The starting design was an 84-residue minibinder that laid two helices along a largely helical Clostridium protein, a WXG100 family type VII secretion target.

Target sequence: MAGIKNSNFYVEMENIKELSNTFNDEIEKLTELFLDLEKEISNIESNEGWVGKSYDSFKGKFEEWKLDYLQRLAEILQLKQYLEEVAALTEGLIEERDQLPNYLEV

Starting binder sequence: LLELLISVHKTALKELLAIIDEIESNIKTGVIDEEKAKKNGRIVVKKHKKIANAIKEAIKVEKKLLKKVRKELEEAGGNGSSNN

A model of the two together, with the target as the first chain:
Amino acid sequence: MAGIKNSNFYVEMENIKELSNTFNDEIEKLTELFLDLEKEISNIESNEGWVGKSYDSFKGKFEEWKLDYLQRLAEILQLKQYLEEVAALTEGLIEERDQLPNYLEV
Amino acid sequence: LLELLISVHKTALKELLAIIDEIESNIKTGVIDEEKAKKNGRIVVKKHKKIANAIKEAIKVEKKLLKKVRKELEEAGGNGSSNN
Repeated sequence: MAGIKNSNFYVEMENIKELSNTFNDEIEKLTELFLDLEKEISNIESNEGWVGKSYDSFKGKFEEWKLDYLQRLAEILQLKQYLEEVAALTEGLIEERDQLPNYLEV
Repeated sequence: LLELLISVHKTALKELLAIIDEIESNIKTGVIDEEKAKKNGRIVVKKHKKIANAIKEAIKVEKKLLKKVRKELEEAGGNGSSNN
């Protein structure tokens, strides 16, 4: 029982680490693309290159969409960080237990 | 957590594509009829499509990882498939 649970735990830990790397890459890429888009929107507003009700509707929908998406991603980041902290604590406890016999024999 | 992340990306992608479609429709139907506004609308659509493609790629990578995770958990917990 303990060995099987420990094996499943290590599989889950590796999957959290792989998810963390994937998520960080995704956030970095999305941040770059958001900054590029925000720069173009700022240029359009400065030059009055697109004005009127169609622009106001787009900007309102875009800002609402952006804030909602970023908030959802931030919640996933917080959960990821929590799971990483739990995994690190659990891994440390398992290693201490396993090293007690080596301490006594060697 | 992967299923939740995939769900967040899918919802965001669907909503973003709706914003893109609205701008394109407004250009085609003449709601946006000033040439300067149409040019800027097309630029914004192009940049939104880049974001949509990045989200699509994120979903693809996450689905591959989810399949790998489920296969590894099945092998660790179950002895594989029932059909031997």

Every structure was predicted and every binding outcome inferred from those models, with nothing measured.

The binder's first helix ran from target Leu19 and Ile76 past Tyr69 and Trp65 to Phe58. The connecting loop and the start of the second helix met target Gly49 and Trp50, and that helix then returned along target Leu37, Glu26 and Glu18.

With A37G on the binder, predicted affinity decreased relative to the starting design, which remained the running best. Binder Ala37 had rested on target Trp50 and made a backbone hydrogen bond with target Gly49. The variant could not be placed reliably, but losing the methyl group may have loosened both packing and helix.

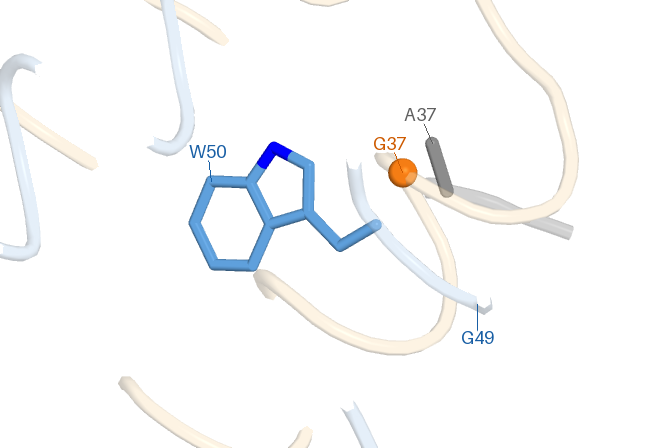
A37G beside target Gly49 and Trp50, with the old side chain gray, the new orange and target residues blue. Dashes in these pictures mark polar contacts in a single prediction; some don't hold up in repeat predictions, and the text doesn't count them.

In the L1M, K36E, N40Q variant, predicted recognition of the target was far poorer. Binder Leu1 had sat among target Leu19, Leu79, Lys80 and Leu83, while binder Lys36 and Asn40 had hydrogen-bonded to the target backbone at Asn47 and Gly49, respectively. No dependable pose emerged, and no single replacement could be blamed.

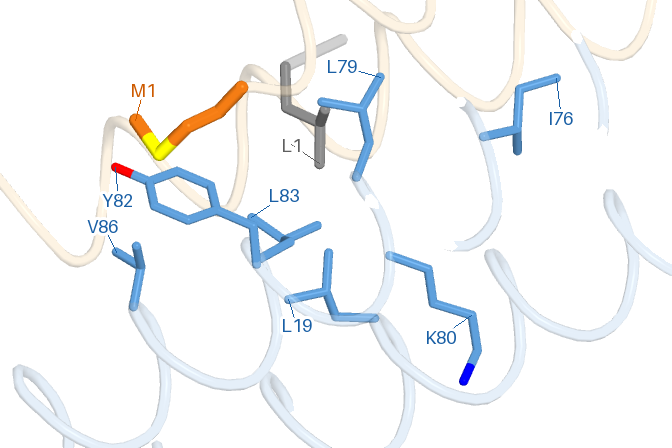
L1M among target Leu19, Leu79, Lys80 and Leu83.

Modelled binding under L1E, E22T and V44A was severely impaired. These replacements put a charge in a mostly nonpolar site, removed the acid paired with target Lys61, and shortened the side chain against target Trp50 and Phe58. Any could have contributed, though the new contacts were uncertain.

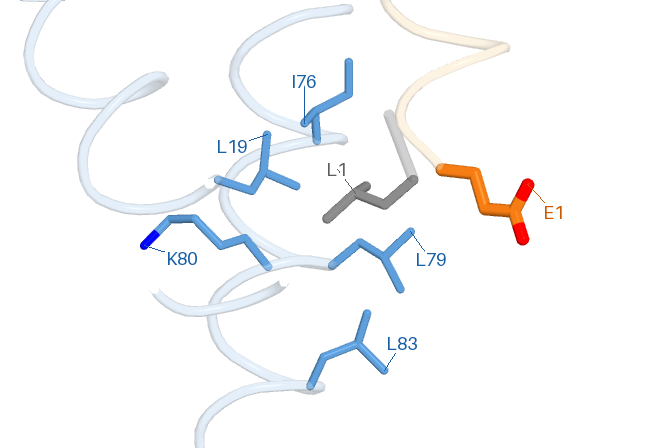
L1E, overlaid on the earlier pose, near target Leu19, Leu79 and Lys80.

With A58D, E62R and L65E, predicted affinity fell sharply, and the pose was again unreliable. Arginine might have relieved the repulsion between binder Glu62 and target Glu26, but the new acids occupied positions facing target Glu26 and Glu18, probably creating fresh repulsion.

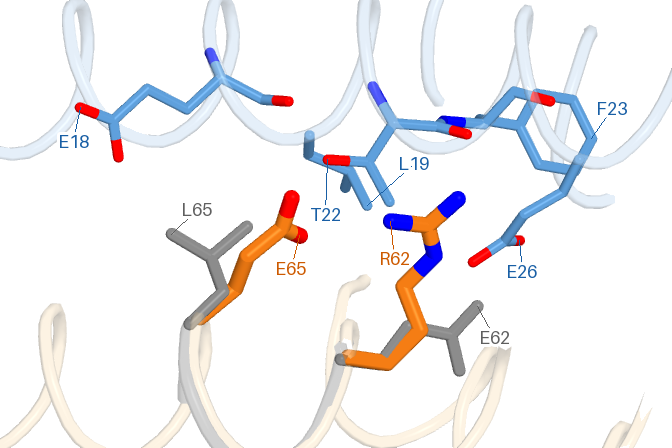
E62R and L65E, overlaid on the earlier pose, near target Glu18, Leu19 and Glu26.

In the H48M variant, predicted recognition was better, and it became the running best. Binder His48 had touched target Leu37, Phe58 and Phe62. Methionine kept only Phe58, while binder Val44 picked up target Leu37. The gain plausibly came from taking a polar ring out of a hydrophobic patch, where burying it without a hydrogen-bond partner would be costly.

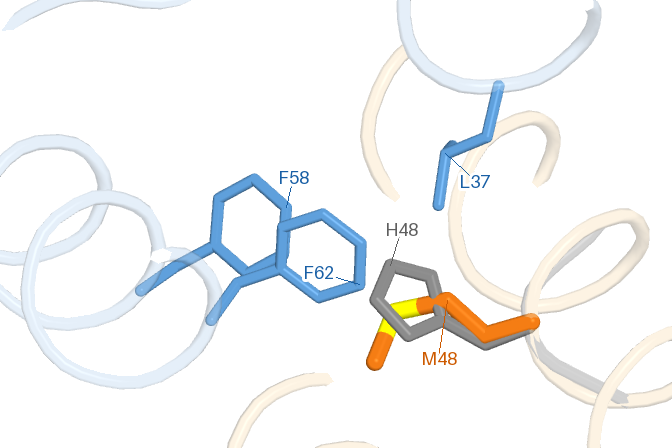
H48M beside target Leu37, Phe58 and Phe62.

Computed binding under I32P and K36E was greatly impaired. Proline gave up binder Ile32's hold on target Trp50 and Ser54, and glutamate lost the hydrogen bond to target Asn47. Binder Asn40 also stopped packing against target Gly49, suggesting a looser grip on that whole loop.

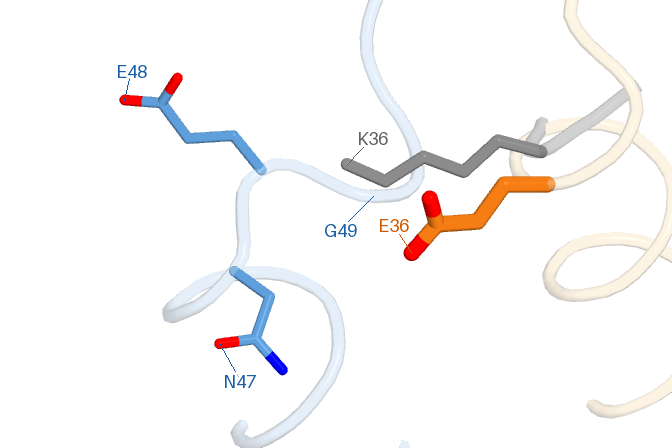
K36E beside target Asn47, Glu48 and Gly49.

With V44I, predicted affinity roughly matched the running best, and valine was retained. Isoleucine kept target Leu37 and Phe58 but exchanged target Trp50 for Glu40 and Ile44, apparently an even trade.

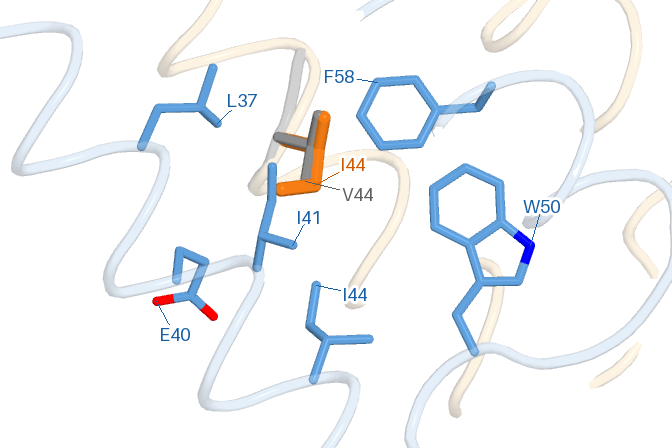
V44I among target Leu37, Glu40, Ile44, Trp50 and Phe58.

In the V44G variant, predicted recognition was much poorer. Glycine lost target Trp50 and Phe58 and only grazed Leu37, and contacts gained elsewhere did not compensate. Since isoleucine had been tolerated, the position seemed to need hydrophobic bulk, although glycine may also have weakened the helix.

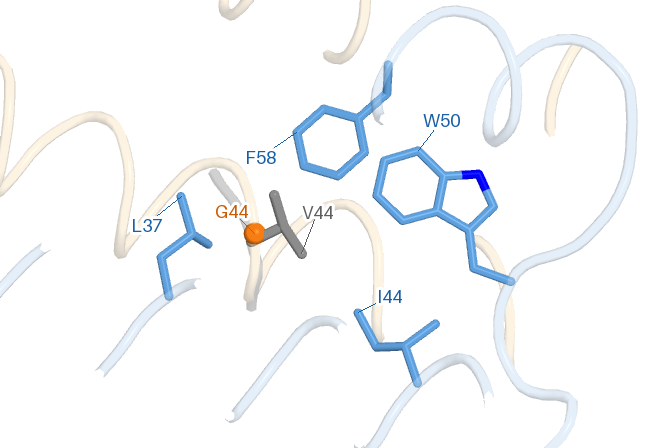
V44G among target Leu37, Trp50 and Phe58.

Modelled binding under L16Y, N40M and G41W was impaired. Tyrosine added target Phe62 to the existing Trp65 contact, and tryptophan reached target Trp50, Tyr55 and Phe58. However, methionine lost the hydrogen bond to target Gly49, and binder Ile23 and Ile32 left target Trp50 and Ser54, respectively. The added bulk may have displaced useful contacts.

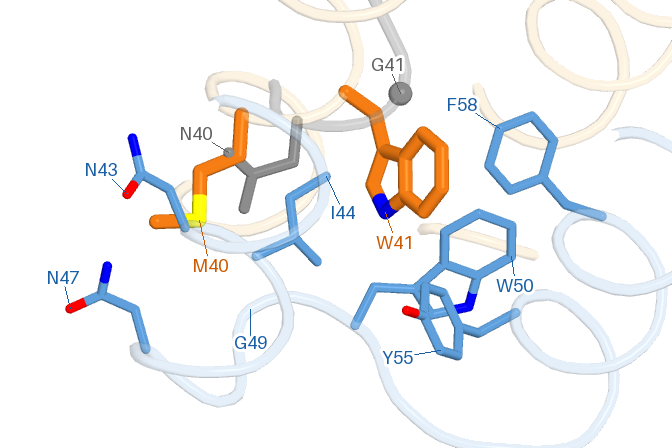
N40M and G41W near target Asn47, Gly49, Trp50 and Tyr55.

With K36E, G41A and E62N, predicted affinity was about level with the running best, which stayed unchanged. Alanine settled against target Trp50, which glycine had hardly reached, and asparagine turned the repulsion with target Glu26 into a hydrogen bond. Losing binder Lys36's bond to target Asn47 may have offset these gains.

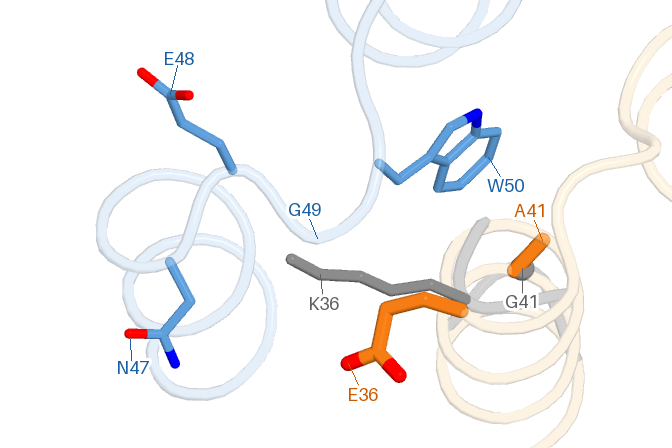
K36E and G41A beside target Asn47, Gly49 and Trp50.

In the G41A, L65Q, L73H variant, predicted recognition was better, and all three replacements joined H48M in the running best. Alanine again met target Trp50. Binder Leu65 had lain against target Glu18 and Leu19, whereas glutamine hydrogen-bonded to target Thr22 and the Glu18 backbone, which plausibly suited this polar stretch. Histidine gave up leucine's contact with target Val11 and only brushed target Asn8. The individual contributions were not separated.

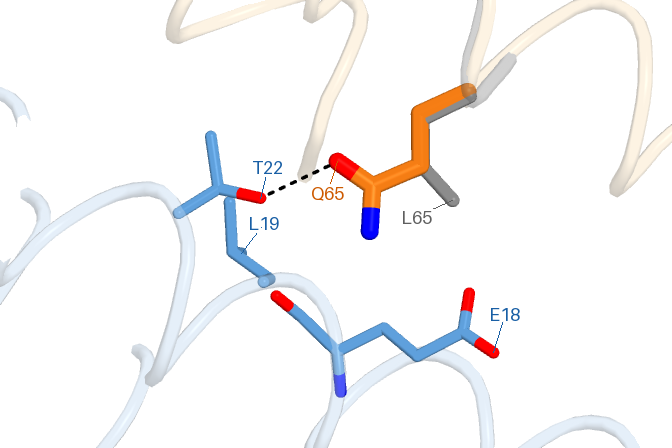
L65Q beside target Glu18, Leu19 and Thr22.

Computed binding under A12G and A37G was impaired. Both glycines kept their backbone hydrogen bonds, but binder position 12 lost its packing against target Trp65 and Tyr69, and position 37 against target Trp50. The alanine methyl groups probably mattered for filling space, steadying the helices, or both.

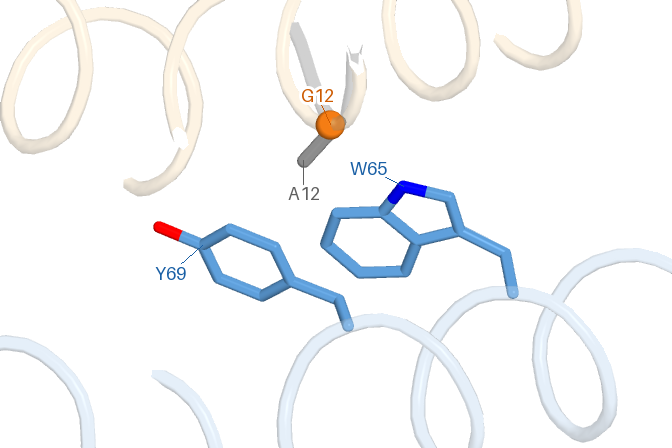
A12G beside target Trp65 and Tyr69.

With L1I and E62N, predicted affinity increased, and both were carried forward. Isoleucine kept leucine's contacts with target Leu19, Leu79 and Lys80, added Glu12, Asn15, Ile16 and Ile76, and made a backbone hydrogen bond with Glu12. Asparagine again bonded to target Glu26 where two acids had faced each other. Better seating of the binder's tip and relief of repulsion could both have helped.

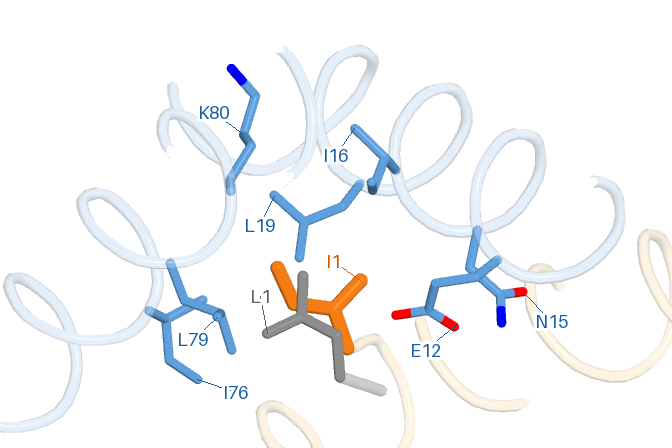
L1I among target Glu12, Asn15, Ile16, Leu19 and Ile76.

In the M48H, Q65L variant, which restored two starting residues, predicted recognition was far poorer. Histidine returned a polar ring to target Leu37, Phe58 and Phe62, and leucine lost the hydrogen bonds to target Glu18 and Thr22. Binder Ile1 also let go of target Glu12 and Asn15. This supported the earlier replacements without showing which mattered more.

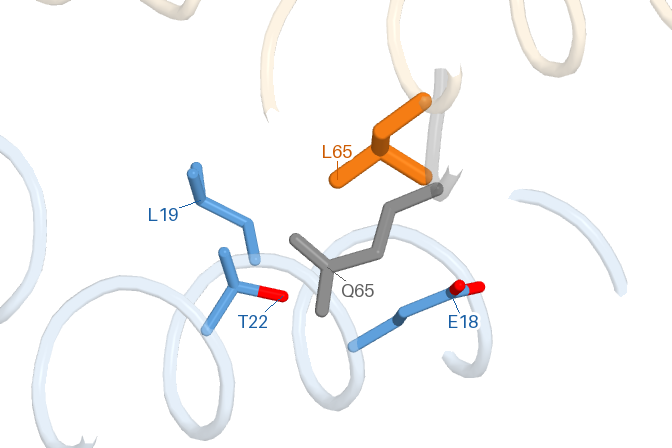
Q65L beside target Glu18, Leu19 and Thr22.

Modelled binding under A12T, I55V and Q65F was heavily impaired. Threonine kept alanine's contacts, while valine held target Tyr69 but no longer reached Trp65. Phenylalanine lay across target Asn15, Glu18 and Leu19 without glutamine's hydrogen bonds, and binder Ile1 again lost target Glu12 and Asn15. The result was consistent with a preference for glutamine at binder position 65.

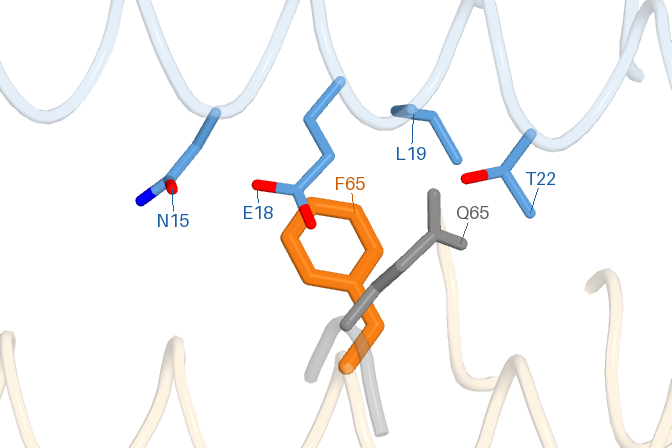
Q65F near target Asn15, Glu18, Leu19 and Thr22.

With A12S and L16I, predicted affinity decreased relative to the running best. Serine preserved alanine's contacts, so these revealed no cost, though its hydroxyl may have been ill suited to aromatic neighbors. Isoleucine kept target Trp65 but lost leucine's reach to Phe62, and binder Ile1 slipped from target Glu12 and Ile16.

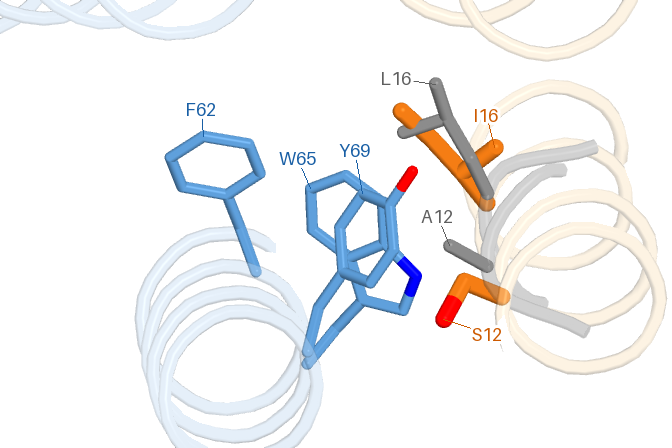
A12S and L16I beside target Phe62, Trp65 and Tyr69.

In the L5Q, E22K variant, predicted recognition was poorer. Glutamine gained hydrogen bonds to target Glu26 and Lys80, but lost Leu19 and put a polar group beside target Phe23 and Ile76. Lysine gave up binder Glu22's salt bridge with target Lys61 and its hydrogen bond to target Ser57. Either replacement could have caused the decline.

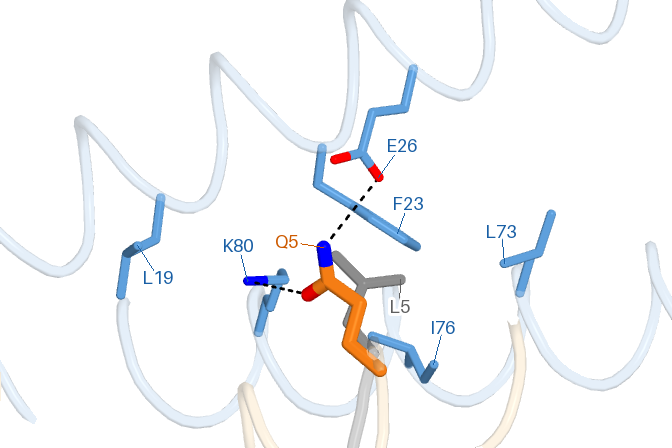
L5Q among target Leu19, Phe23, Glu26, Ile76 and Lys80.

The best design overall carried L1I, G41A, H48M, E62N, L65Q and L73H. It was predicted to bind far better than the starting design, with a confidently modelled interface.

Final binder sequence: ILELLISVHKTALKELLAIIDEIESNIKTGVIDEEKAKKNARIVVKKMKKIANAIKEAIKVNKKQLKKVRKEHEEAGGNGSSNN

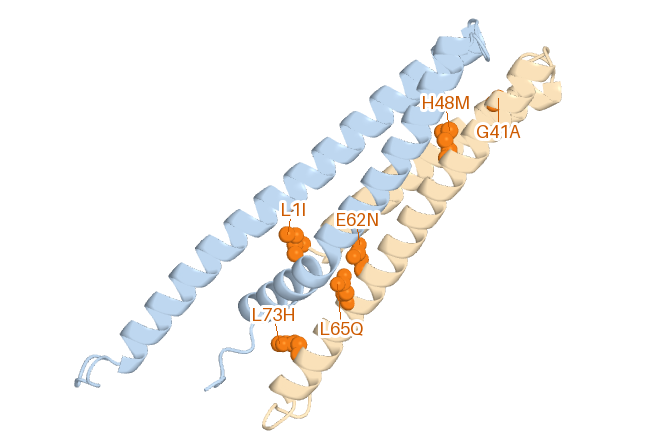
The final complex, with the target pale blue, the binder pale orange and side chains differing from the start as orange spheres.

Taken together, the predictions favored nonpolar side chains along the target's hydrophobic face. Single replacements gave the clearest evidence: methionine over histidine at binder position 48 beside target Phe58, valine or isoleucine at 44, and alanine over glycine at 37 against target Trp50. Combined replacements pointed less directly to binder Ile1 and Leu5 near target Leu19 and Ile76, binder Ala12, Leu16 and Ile55 around target Trp65, and binder Ala41 on target Trp50.

Around that core, the models favored matched polar partners: binder Asn62 for target Glu26, binder Gln65 for target Glu18 and Thr22, binder Glu22 for target Lys61, and binder Lys36 and Asn40 for the target loop's backbone. They argued against glycine at packing positions and, less certainly, against acids facing target Glu18 and Glu26, polar groups in hydrophobic sites, proline at binder position 32, and heavy bulk beside target Trp50.